The nanobody covered a largely polar surface on an anti-sigma factor antagonist from Pseudomonadota. The site took in the target's C-terminal helix, the loop and short helix before it, an acidic loop near the N-terminus, and neighbouring strand and loop residues.

Target sequence: MRVAKEVRDDRTVLSIQEDRIDAHNSGELKDVVLKTLEGGAQNVVIDLARVQFIDSSGLGALLSGYKNASLRSSGFALAGLQPRVRSMFELTRLHRVFDIYPSLQLALSA

Starting nanobody: EVQLVESGGGVVQPGGSLRLSCVASRIIVSLSRMAWYRQTPGNQRDWLATIRTSGNLAYADSVKGRFTVSRDNAKNTVYLQMNSLRPEDTALYYCRDTRYHYWGQGTLVTVSS

Here is the predicted structure of the unmutated complex.
Amino acid sequence: MRVAKEVRDDRTVLSIQEDRIDAHNSGELKDVVLKTLEGGAQNVVIDLARVQFIDSSGLGALLSGYKNASLRSSGFALAGLQPRVRSMFELTRLHRVFDIYPSLQLALSA
Amino acid sequence: EVQLVESGGGVVQPGGSLRLSCVASRIIVSLSRMAWYRQTPGNQRDWLATIRTSGNLAYADSVKGRFTVSRDNAKNTVYLQMNSLRPEDTALYYCRDTRYHYWGQGTLVTVSS
């Protein structure tokens, strides 16, 4: 999985460089998030601006990241959901679980 | 276990003011990135304002100029002063340390004519 990692202030940004998150790569997403948290990141932001599609495996990986962050008292937020991806969060009601920002810039301002 | 208790909500007329309080335990607000959010039924929680450890402030465009975030470190409390209230400000209001995934019950603000 192609992921760009950047530290800005107290935030660690993971920018997903893939068009899709599905069963083929959801395990890698889960691993990247876990390693970032194990490395001591206190606030993780997942930038999904390039992601055009997500399925139940991808949603599960993000939820696993959220739960792992919670166990470590680390922040976990999502940014830049495209309309189709946002619709999947709304259909599953996960938009009420995650902190979701319209853009990376707004997530970093918060 | 971190606990944040919001209070100060109520019913006000358009153009009115309210001051919300957020009392924290098991964290030190001056050492935390503290933020206010609001939520209407069926929708996600929307970010409104942040006070950083440095004291630097940030606001969402929808509330900038009308809302002010502040803190009282001796009381371990964060405030949201809300002025020029509008019906669209009607929501359940939450505060939190942005590291924690805890959402309390919040405090309800109703702006109605």
């Amino acid at each position: 999985m192609r992921v760009a990692k950047e530290v800005r202030d107290d935030r660690t940004v993971l920018s997903i460089q893939e068009d899709r998150i599905d069963a083929h790569n959801s395990g890698e997403l889960k691993d990247v998030v876990l390693k970032t948290l194990e490395g001591g990141a206190q606030n993780v932001v997942i930038d999904l601006a390039r992601v055009q599609f997500i399925d139940s495996s991808g949603l599960g990986a993000l939820l696993s990241g959220y739960k792992n962050a919670s166990l470590r008292s680390s922040g976990f937020a999502l940014a830049g959901l495209q309309p189709r991806v946002r619709s999947m969060f709304e259909l599953t009601r996960l938009h009420r679980v995650f902190d979701i920002y319209p853009s990376l810039q707004l997530a970093l301002s918060a | 276990e971190v606990q944040l208790v919001e209070s100060g909500g109520g019913v006000v007329q358009p153009g009115g003011s309210l001051r919300l309080s957020c009392v924290a335990s098991r964290i030190i607000v001056s050492l935390s990135r503290m933020a206010w959010y609001r939520q209407t039924p069926g929708n996600q929680r929307d970010w409104l304002a942040t006070i950083r450890t440095s004291g630097n402030l940030a606001y969402a465009d929808s509330v900038k100029g009308r809302f002010t975030v502040s803190r009282d470190n001796a009381k371990n409390t964060v405030y949201l002063q809300m002025n020029s209230l509008r019906p669209e400000d009607t929501a359940l209001y939450y505060c939190r340390d942005t590291r924690y995934h805890y959402w309390g019950q919040g405090t309800l603000v109703t702006v109605s004519s």

All structures and binding changes here were computed, not measured. Residues are numbered sequentially along each chain, without an antibody numbering scheme. Each mutant was compared with the parent sequence, meaning the best design at that point.

## Mutant 1: R52S

According to the prediction, R52S made the binder far worse at holding the target. In CDR2, Arg52 had formed a salt bridge with target Asp9 and hydrogen bonds to the backbone of target Leu108 and Ser109. Serine probably lacked the reach and charge to replace it, and the mutant could not be placed reliably on the target.

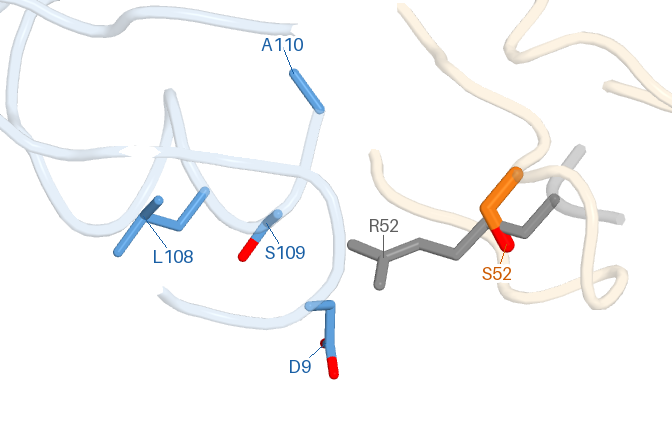
R52S beside target Asp9, Leu108 and Ser109, with the old side chain gray, the new one orange and target residues blue. Dashes in these pictures mark polar contacts in a single prediction; the description keeps to bonds found in a majority of the models.

## Mutant 2: T50W

Introduced into the binder, T50W gave a predicted affinity that was severely compromised. Thr50 of CDR2 had rested against Ala110, the target's last residue. No dependable binding mode emerged with tryptophan, which suggested too little room there for an indole ring.

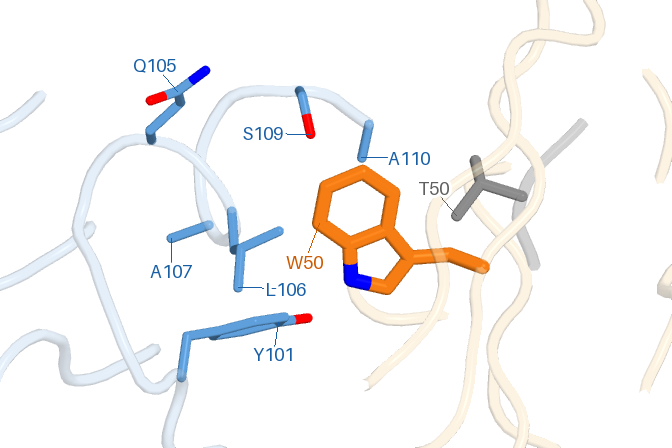
T50W with target Tyr101 and the stretch around Leu106 and Ala110.

## Mutant 3: T98I+Y100R

Carrying T98I+Y100R, the binder formed a modelled interaction that roughly matched that of the parent sequence. In CDR3, Thr98 had only grazed target Asn43 and Gly75, whereas isoleucine packed against target Ala110. Binder Tyr100 had leaned on target Ser73, which arginine hardly reached. Salt bridges also appeared from binder Arg45 to target Asp99 and from binder Arg99 to target Asp10. Gains and losses may have cancelled, and neither substitution was kept.

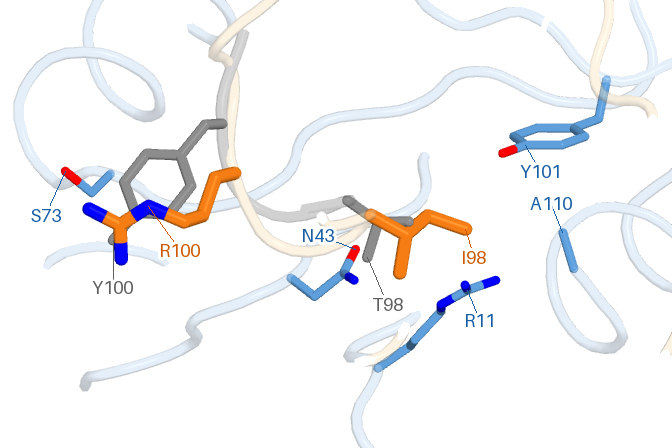
T98I+Y100R with target Asn43, Ser73 and Ala110.

## Mutant 4: Y100I

Y100I was predicted to make the binder worse at holding the target. Isoleucine kept no consistent contact where the tyrosine had lain against target Ser73, and binder Arg33 lost its hydrogen bond to the backbone of target Ala110. Unlike in the previous mutant, no new contacts compensated, which may explain the decline.

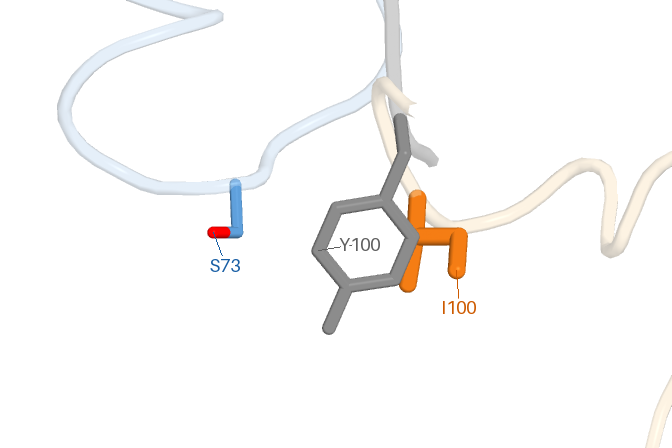
Y100I beside target Ser73.

## Mutant 5: R33K

With R33K, the computed affinity fell sharply. Arg33 of CDR1 had paired with target Asp10, packed against target Arg11 despite their like charges, and hydrogen-bonded to the backbone of target Ala110. Lysine preserved the charge but gave no credible complex, so the flat guanidinium group and its several donors probably mattered.

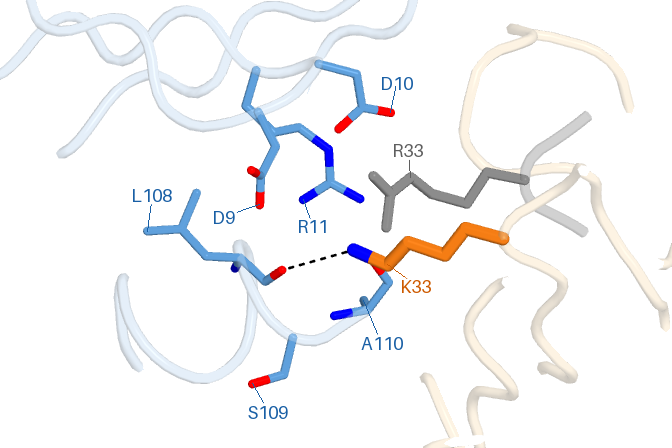
R33K with target Asp10, Arg11 and Ala110.

## Mutant 6: R99K

Carrying R99K, the binder formed a predicted interaction stronger than that of the parent sequence. Arg99 in CDR3 had shared a main-chain hydrogen bond with target Gly75, while lysine made no lasting contact.

The surrounding contacts shifted. Binder His101 left target Tyr66 and Ala69, packed against target Ser74 and hydrogen-bonded to target Asn43. The binder's own Asn43 gained a backbone hydrogen bond to target Arg96, and binder Tyr100 stopped packing against target Ser73. The benefit probably came from this rearrangement, and R99K was carried forward.

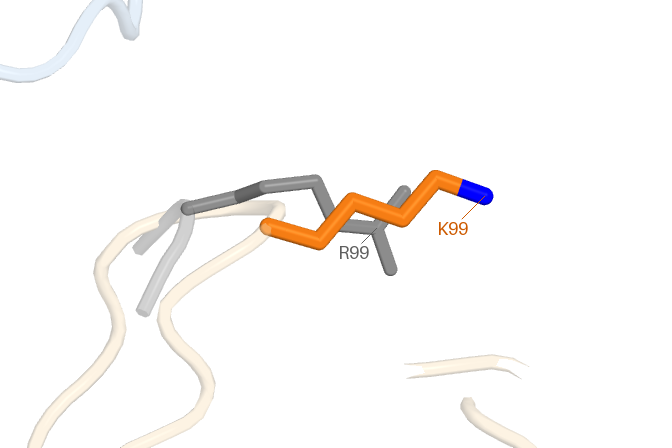
R99K, with the old binder laid onto the new pose.

## Mutant 7: R52S+R96T

In the prediction, R52S+R96T left the binder much less able to hold the target. In the new parent sequence, Arg52 lay near target Arg11 and no longer paired with target Asp9, but still bonded to the backbone of target Leu108 and Ser109. Binder Arg96, in CDR3, had formed a salt bridge with target Asp99. No reliable complex remained, though R52S had already done as much alone, leaving the effect of R96T unknown.

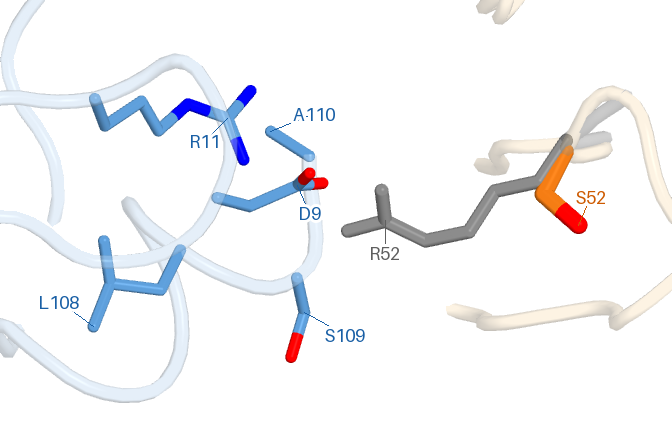
R52S laid onto the earlier design's pose, near target Arg11, Leu108 and Ser109.

## Mutant 8: T50N+R52L

Introduced together, T50N+R52L gave a greatly reduced predicted affinity. Binder Thr50 had sat against target Ala110, with binder Arg52 bonding to the target backbone just before it, and the mutant found no settled position. Leucine's side chain cannot donate hydrogen bonds, a plausible cause, but the substitutions were not separated.

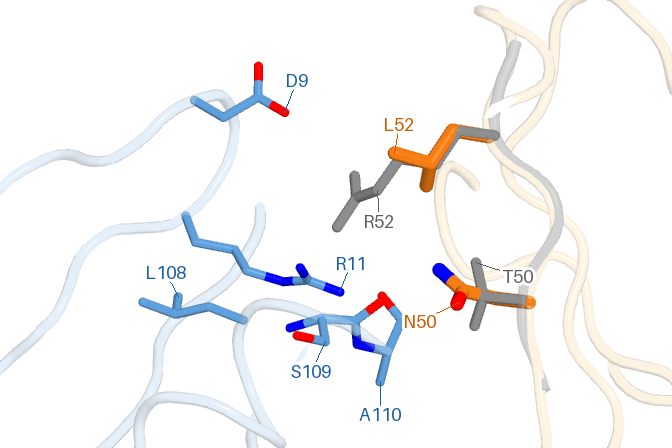
T50N+R52L laid onto the earlier design's pose, near target Leu108, Ser109 and Ala110.

## Mutant 9: R96G

With R96G, the modelled interaction was far weaker than that of the parent sequence. Glycine removed the side chain that had paired with target Asp99, and the binder's placement became uncertain. This pointed to the salt bridge as an anchor, although glycine may also have loosened the base of CDR3.

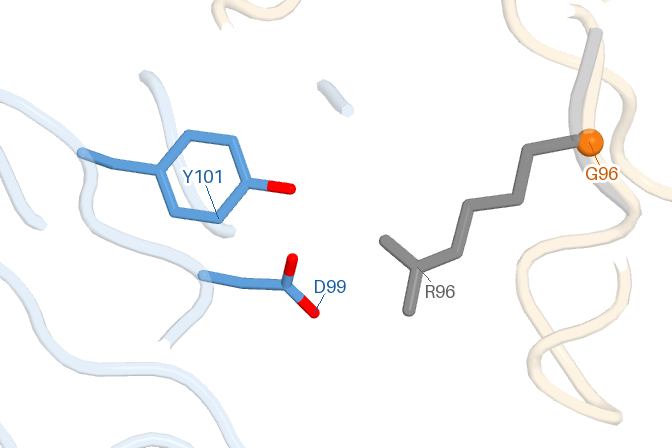
R96G laid onto the earlier design's pose, beside target Asp99 and Tyr101.

## Mutant 10: H101Q

According to the prediction, H101Q made the binder better at holding the target. Like histidine, glutamine at this CDR3 position hydrogen-bonded to target Asn43 and packed against target Gly75. It gave up the contact with target Ser74 and the bond to the Gly75 backbone, and binder Asn43 lost its bond to target Arg96. A flexible amide may have fitted more easily, but the contacts did not explain the gain. H101Q joined R99K in the parent sequence.

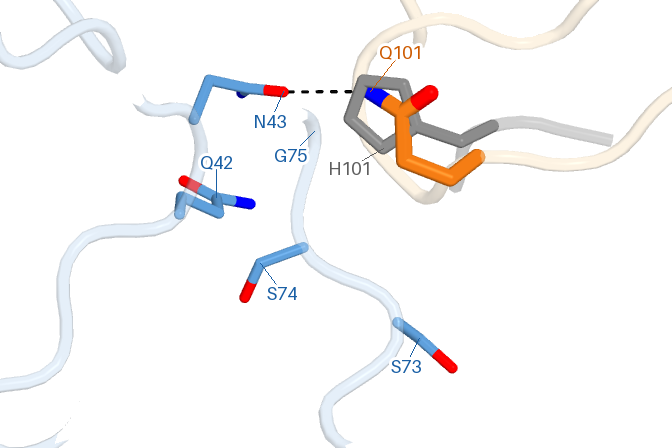
H101Q with target Asn43, Ser74 and Gly75.

## Mutant 11: Y100N

Introduced into the binder, Y100N left the computed affinity essentially conserved. By now binder Tyr100 only brushed target Gln42 and Ser73, and asparagine likewise skimmed Ser73. The ring's packing had already gone with R99K, so there was probably less to lose than when Y100I was tried. The tyrosine stayed.

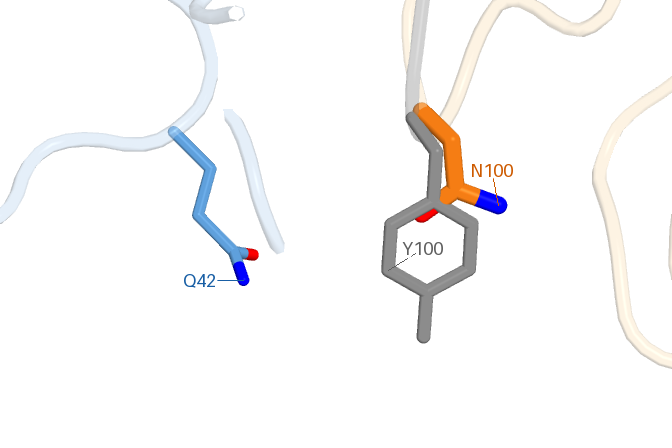
Y100N beside target Gln42.

## Mutant 12: R33S

Carrying R33S, the binder was expected to interact far more weakly than the parent sequence did. Its Arg33 had still paired with target Asp10, close to target Arg11. Short, neutral serine could not supply that salt bridge and, like lysine, yielded no convincing complex, consistent with a need for arginine itself.

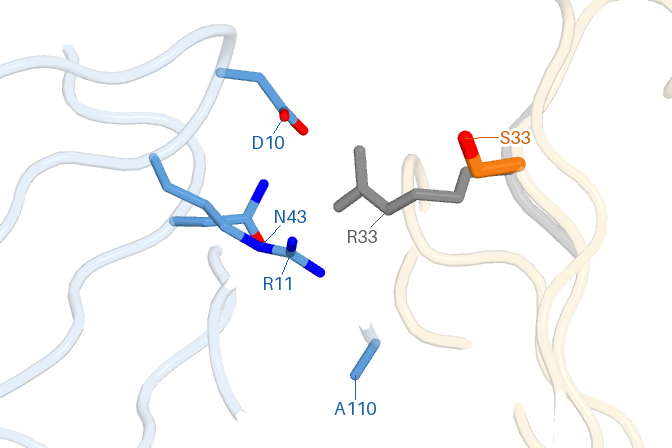
R33S laid onto the earlier design's pose, near target Asp10 and Arg11.

## Mutant 13: R96Y

R96Y made the binder's predicted hold on the target much worse. The salt bridge to target Asp99 was no longer possible, and no clear binding mode took its place. A large side chain thus failed as glycine had, suggesting that bulk and a hydroxyl could not stand in for positive charge.

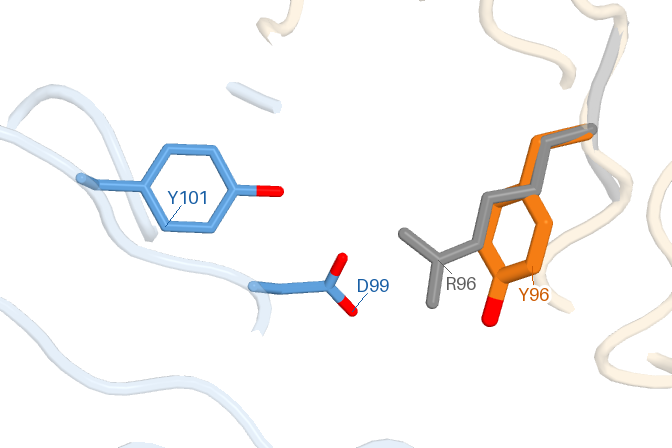
R96Y laid onto the earlier design's pose, beside target Asp99 and Tyr101.

## Mutant 14: R33Q+R52M

R33Q+R52M gave a modelled affinity that was badly compromised. The two binder arginines had held target Asp10 and the backbone of target Leu108 and Ser109, respectively, and without them the binder had no well-defined position. Neutral replacements should have eased any repulsion from target Arg11, but that apparently counted for less than the lost bonds.

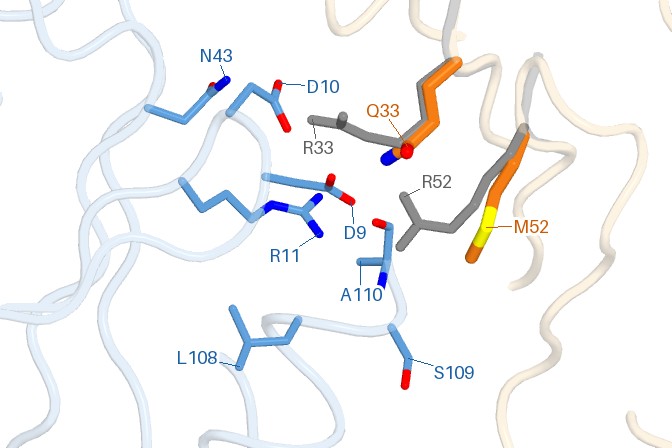
R33Q+R52M laid onto the earlier design's pose, near target Asp10, Arg11, Leu108 and Ser109.

## Mutant 15: T50V+R96Q

With T50V+R96Q, the computed interaction was much weaker than that of the parent sequence. Binder Thr50 had contacted target Ala110 and binder Arg96 had paired with target Asp99, but the mutant gave no trustworthy structure. Valine is close to threonine in size, so the lost charge was the likelier cause, although T50V was never tried alone.

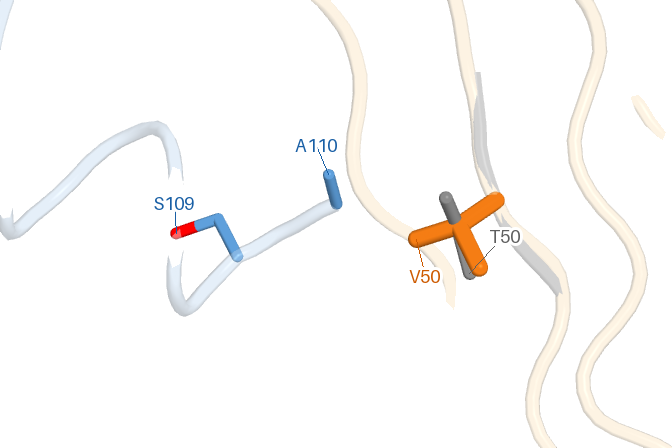
T50V laid onto the earlier design's pose, beside target Ser109 and Ala110.

## Mutant 16: L31S+Q101N

L31S+Q101N was predicted to make the binder better at holding the target. Position 31 in CDR1 made no regular contact as either leucine or serine. The shorter amide at binder position 101 kept the hydrogen bond to target Asn43 but stopped packing against target Gly75, while binder Thr98 settled against target Ala110. CDR3 may have seated more favorably, but neither substitution could be credited alone. Both were carried forward.

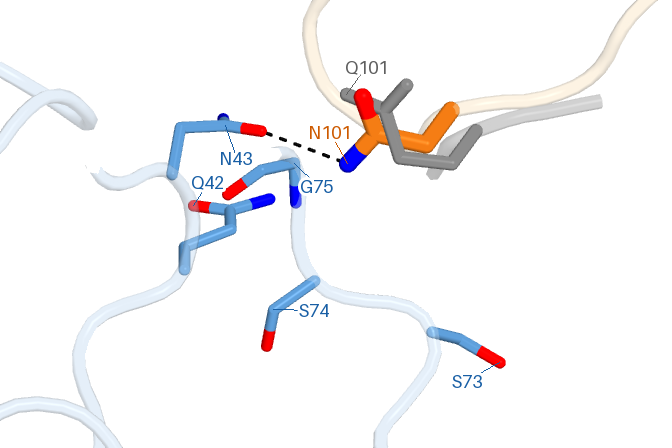
Q101N with target Gln42, Asn43 and Gly75.

## Mutant 17: T50P

Introduced into the binder, T50P caused a large drop in predicted affinity. The threonine had packed against target Ala110, whereas the proline mutant could not be positioned with confidence. Proline lacks a backbone NH and restricts the main chain, so it may have distorted the strand entering CDR2.

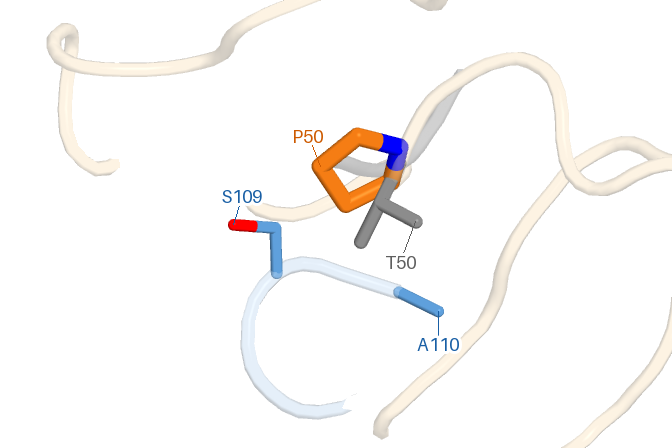
T50P laid onto the earlier design's pose, beside target Ser109 and Ala110.

## Mutant 18: N101G

Carrying N101G, the binder formed a modelled interaction far weaker than that of the parent sequence. Glycine made no stable contact in place of the hydrogen bond to target Asn43, and binder Lys99 lost its backbone bond to target Gln42. Histidine, glutamine and asparagine had all been able to reach target Asn43, so that link probably helped steady CDR3.

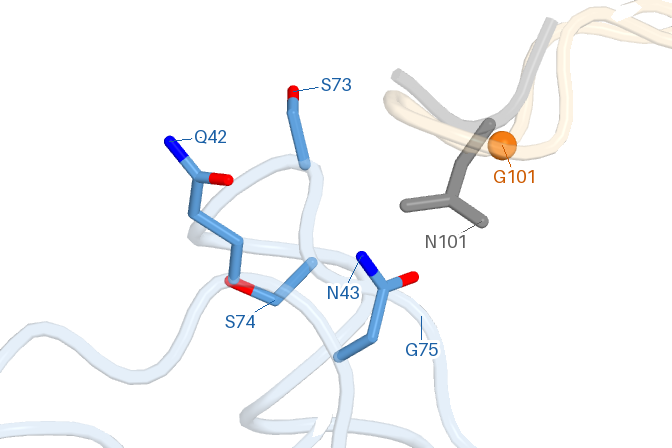
N101G with target Gln42, Asn43 and Gly75.

## The resulting design

The best design was mutant 16, carrying L31S+R99K+H101N relative to the start. It was predicted to bind far better than the starting nanobody, through a confidently modelled interface.

Final sequence: EVQLVESGGGVVQPGGSLRLSCVASRIIVSSSRMAWYRQTPGNQRDWLATIRTSGNLAYADSVKGRFTVSRDNAKNTVYLQMNSLRPEDTALYYCRDTKYNYWGQGTLVTVSS

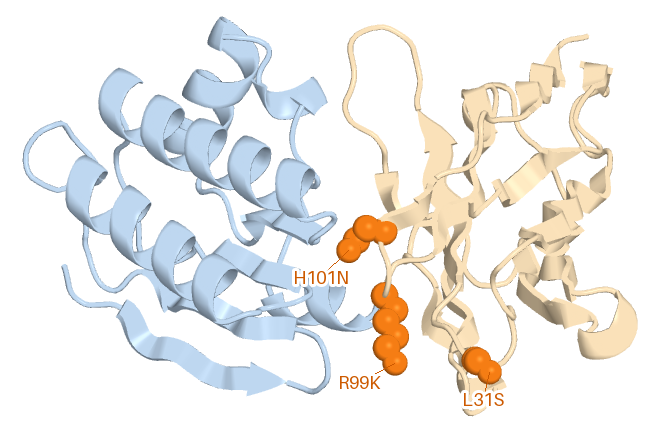
The whole final complex, with the target pale blue, the binder pale orange and side chains that differ from the start as orange spheres.

The binder's framework supplied several contacts that no substitution tested. Tyr37 hydrogen-bonded to target Tyr101, Gly42 to target His95, and Gln44 to target Arg86 and Ile100. Binder Arg45 paired with target Asp99, and binder Trp47 lay against target Tyr101, Ser109 and Ala110.

Above all, the predictions favored three binder arginines: Arg33 for target Asp10, Arg52 for the backbone at the end of the target's last helix, and Arg96 for target Asp99. They also favored a compact threonine at binder position 50 against target Ala110, and an amide at position 101 to hydrogen-bond with target Asn43. Lysine was preferred to arginine at binder position 99, where the final contacts ran through the backbone, and position 100 tolerated asparagine once its packing had gone. The changes to avoid were replacing any of the three arginines, even with lysine at position 33, putting a bulky ring or proline at position 50, and removing the side chain at position 101.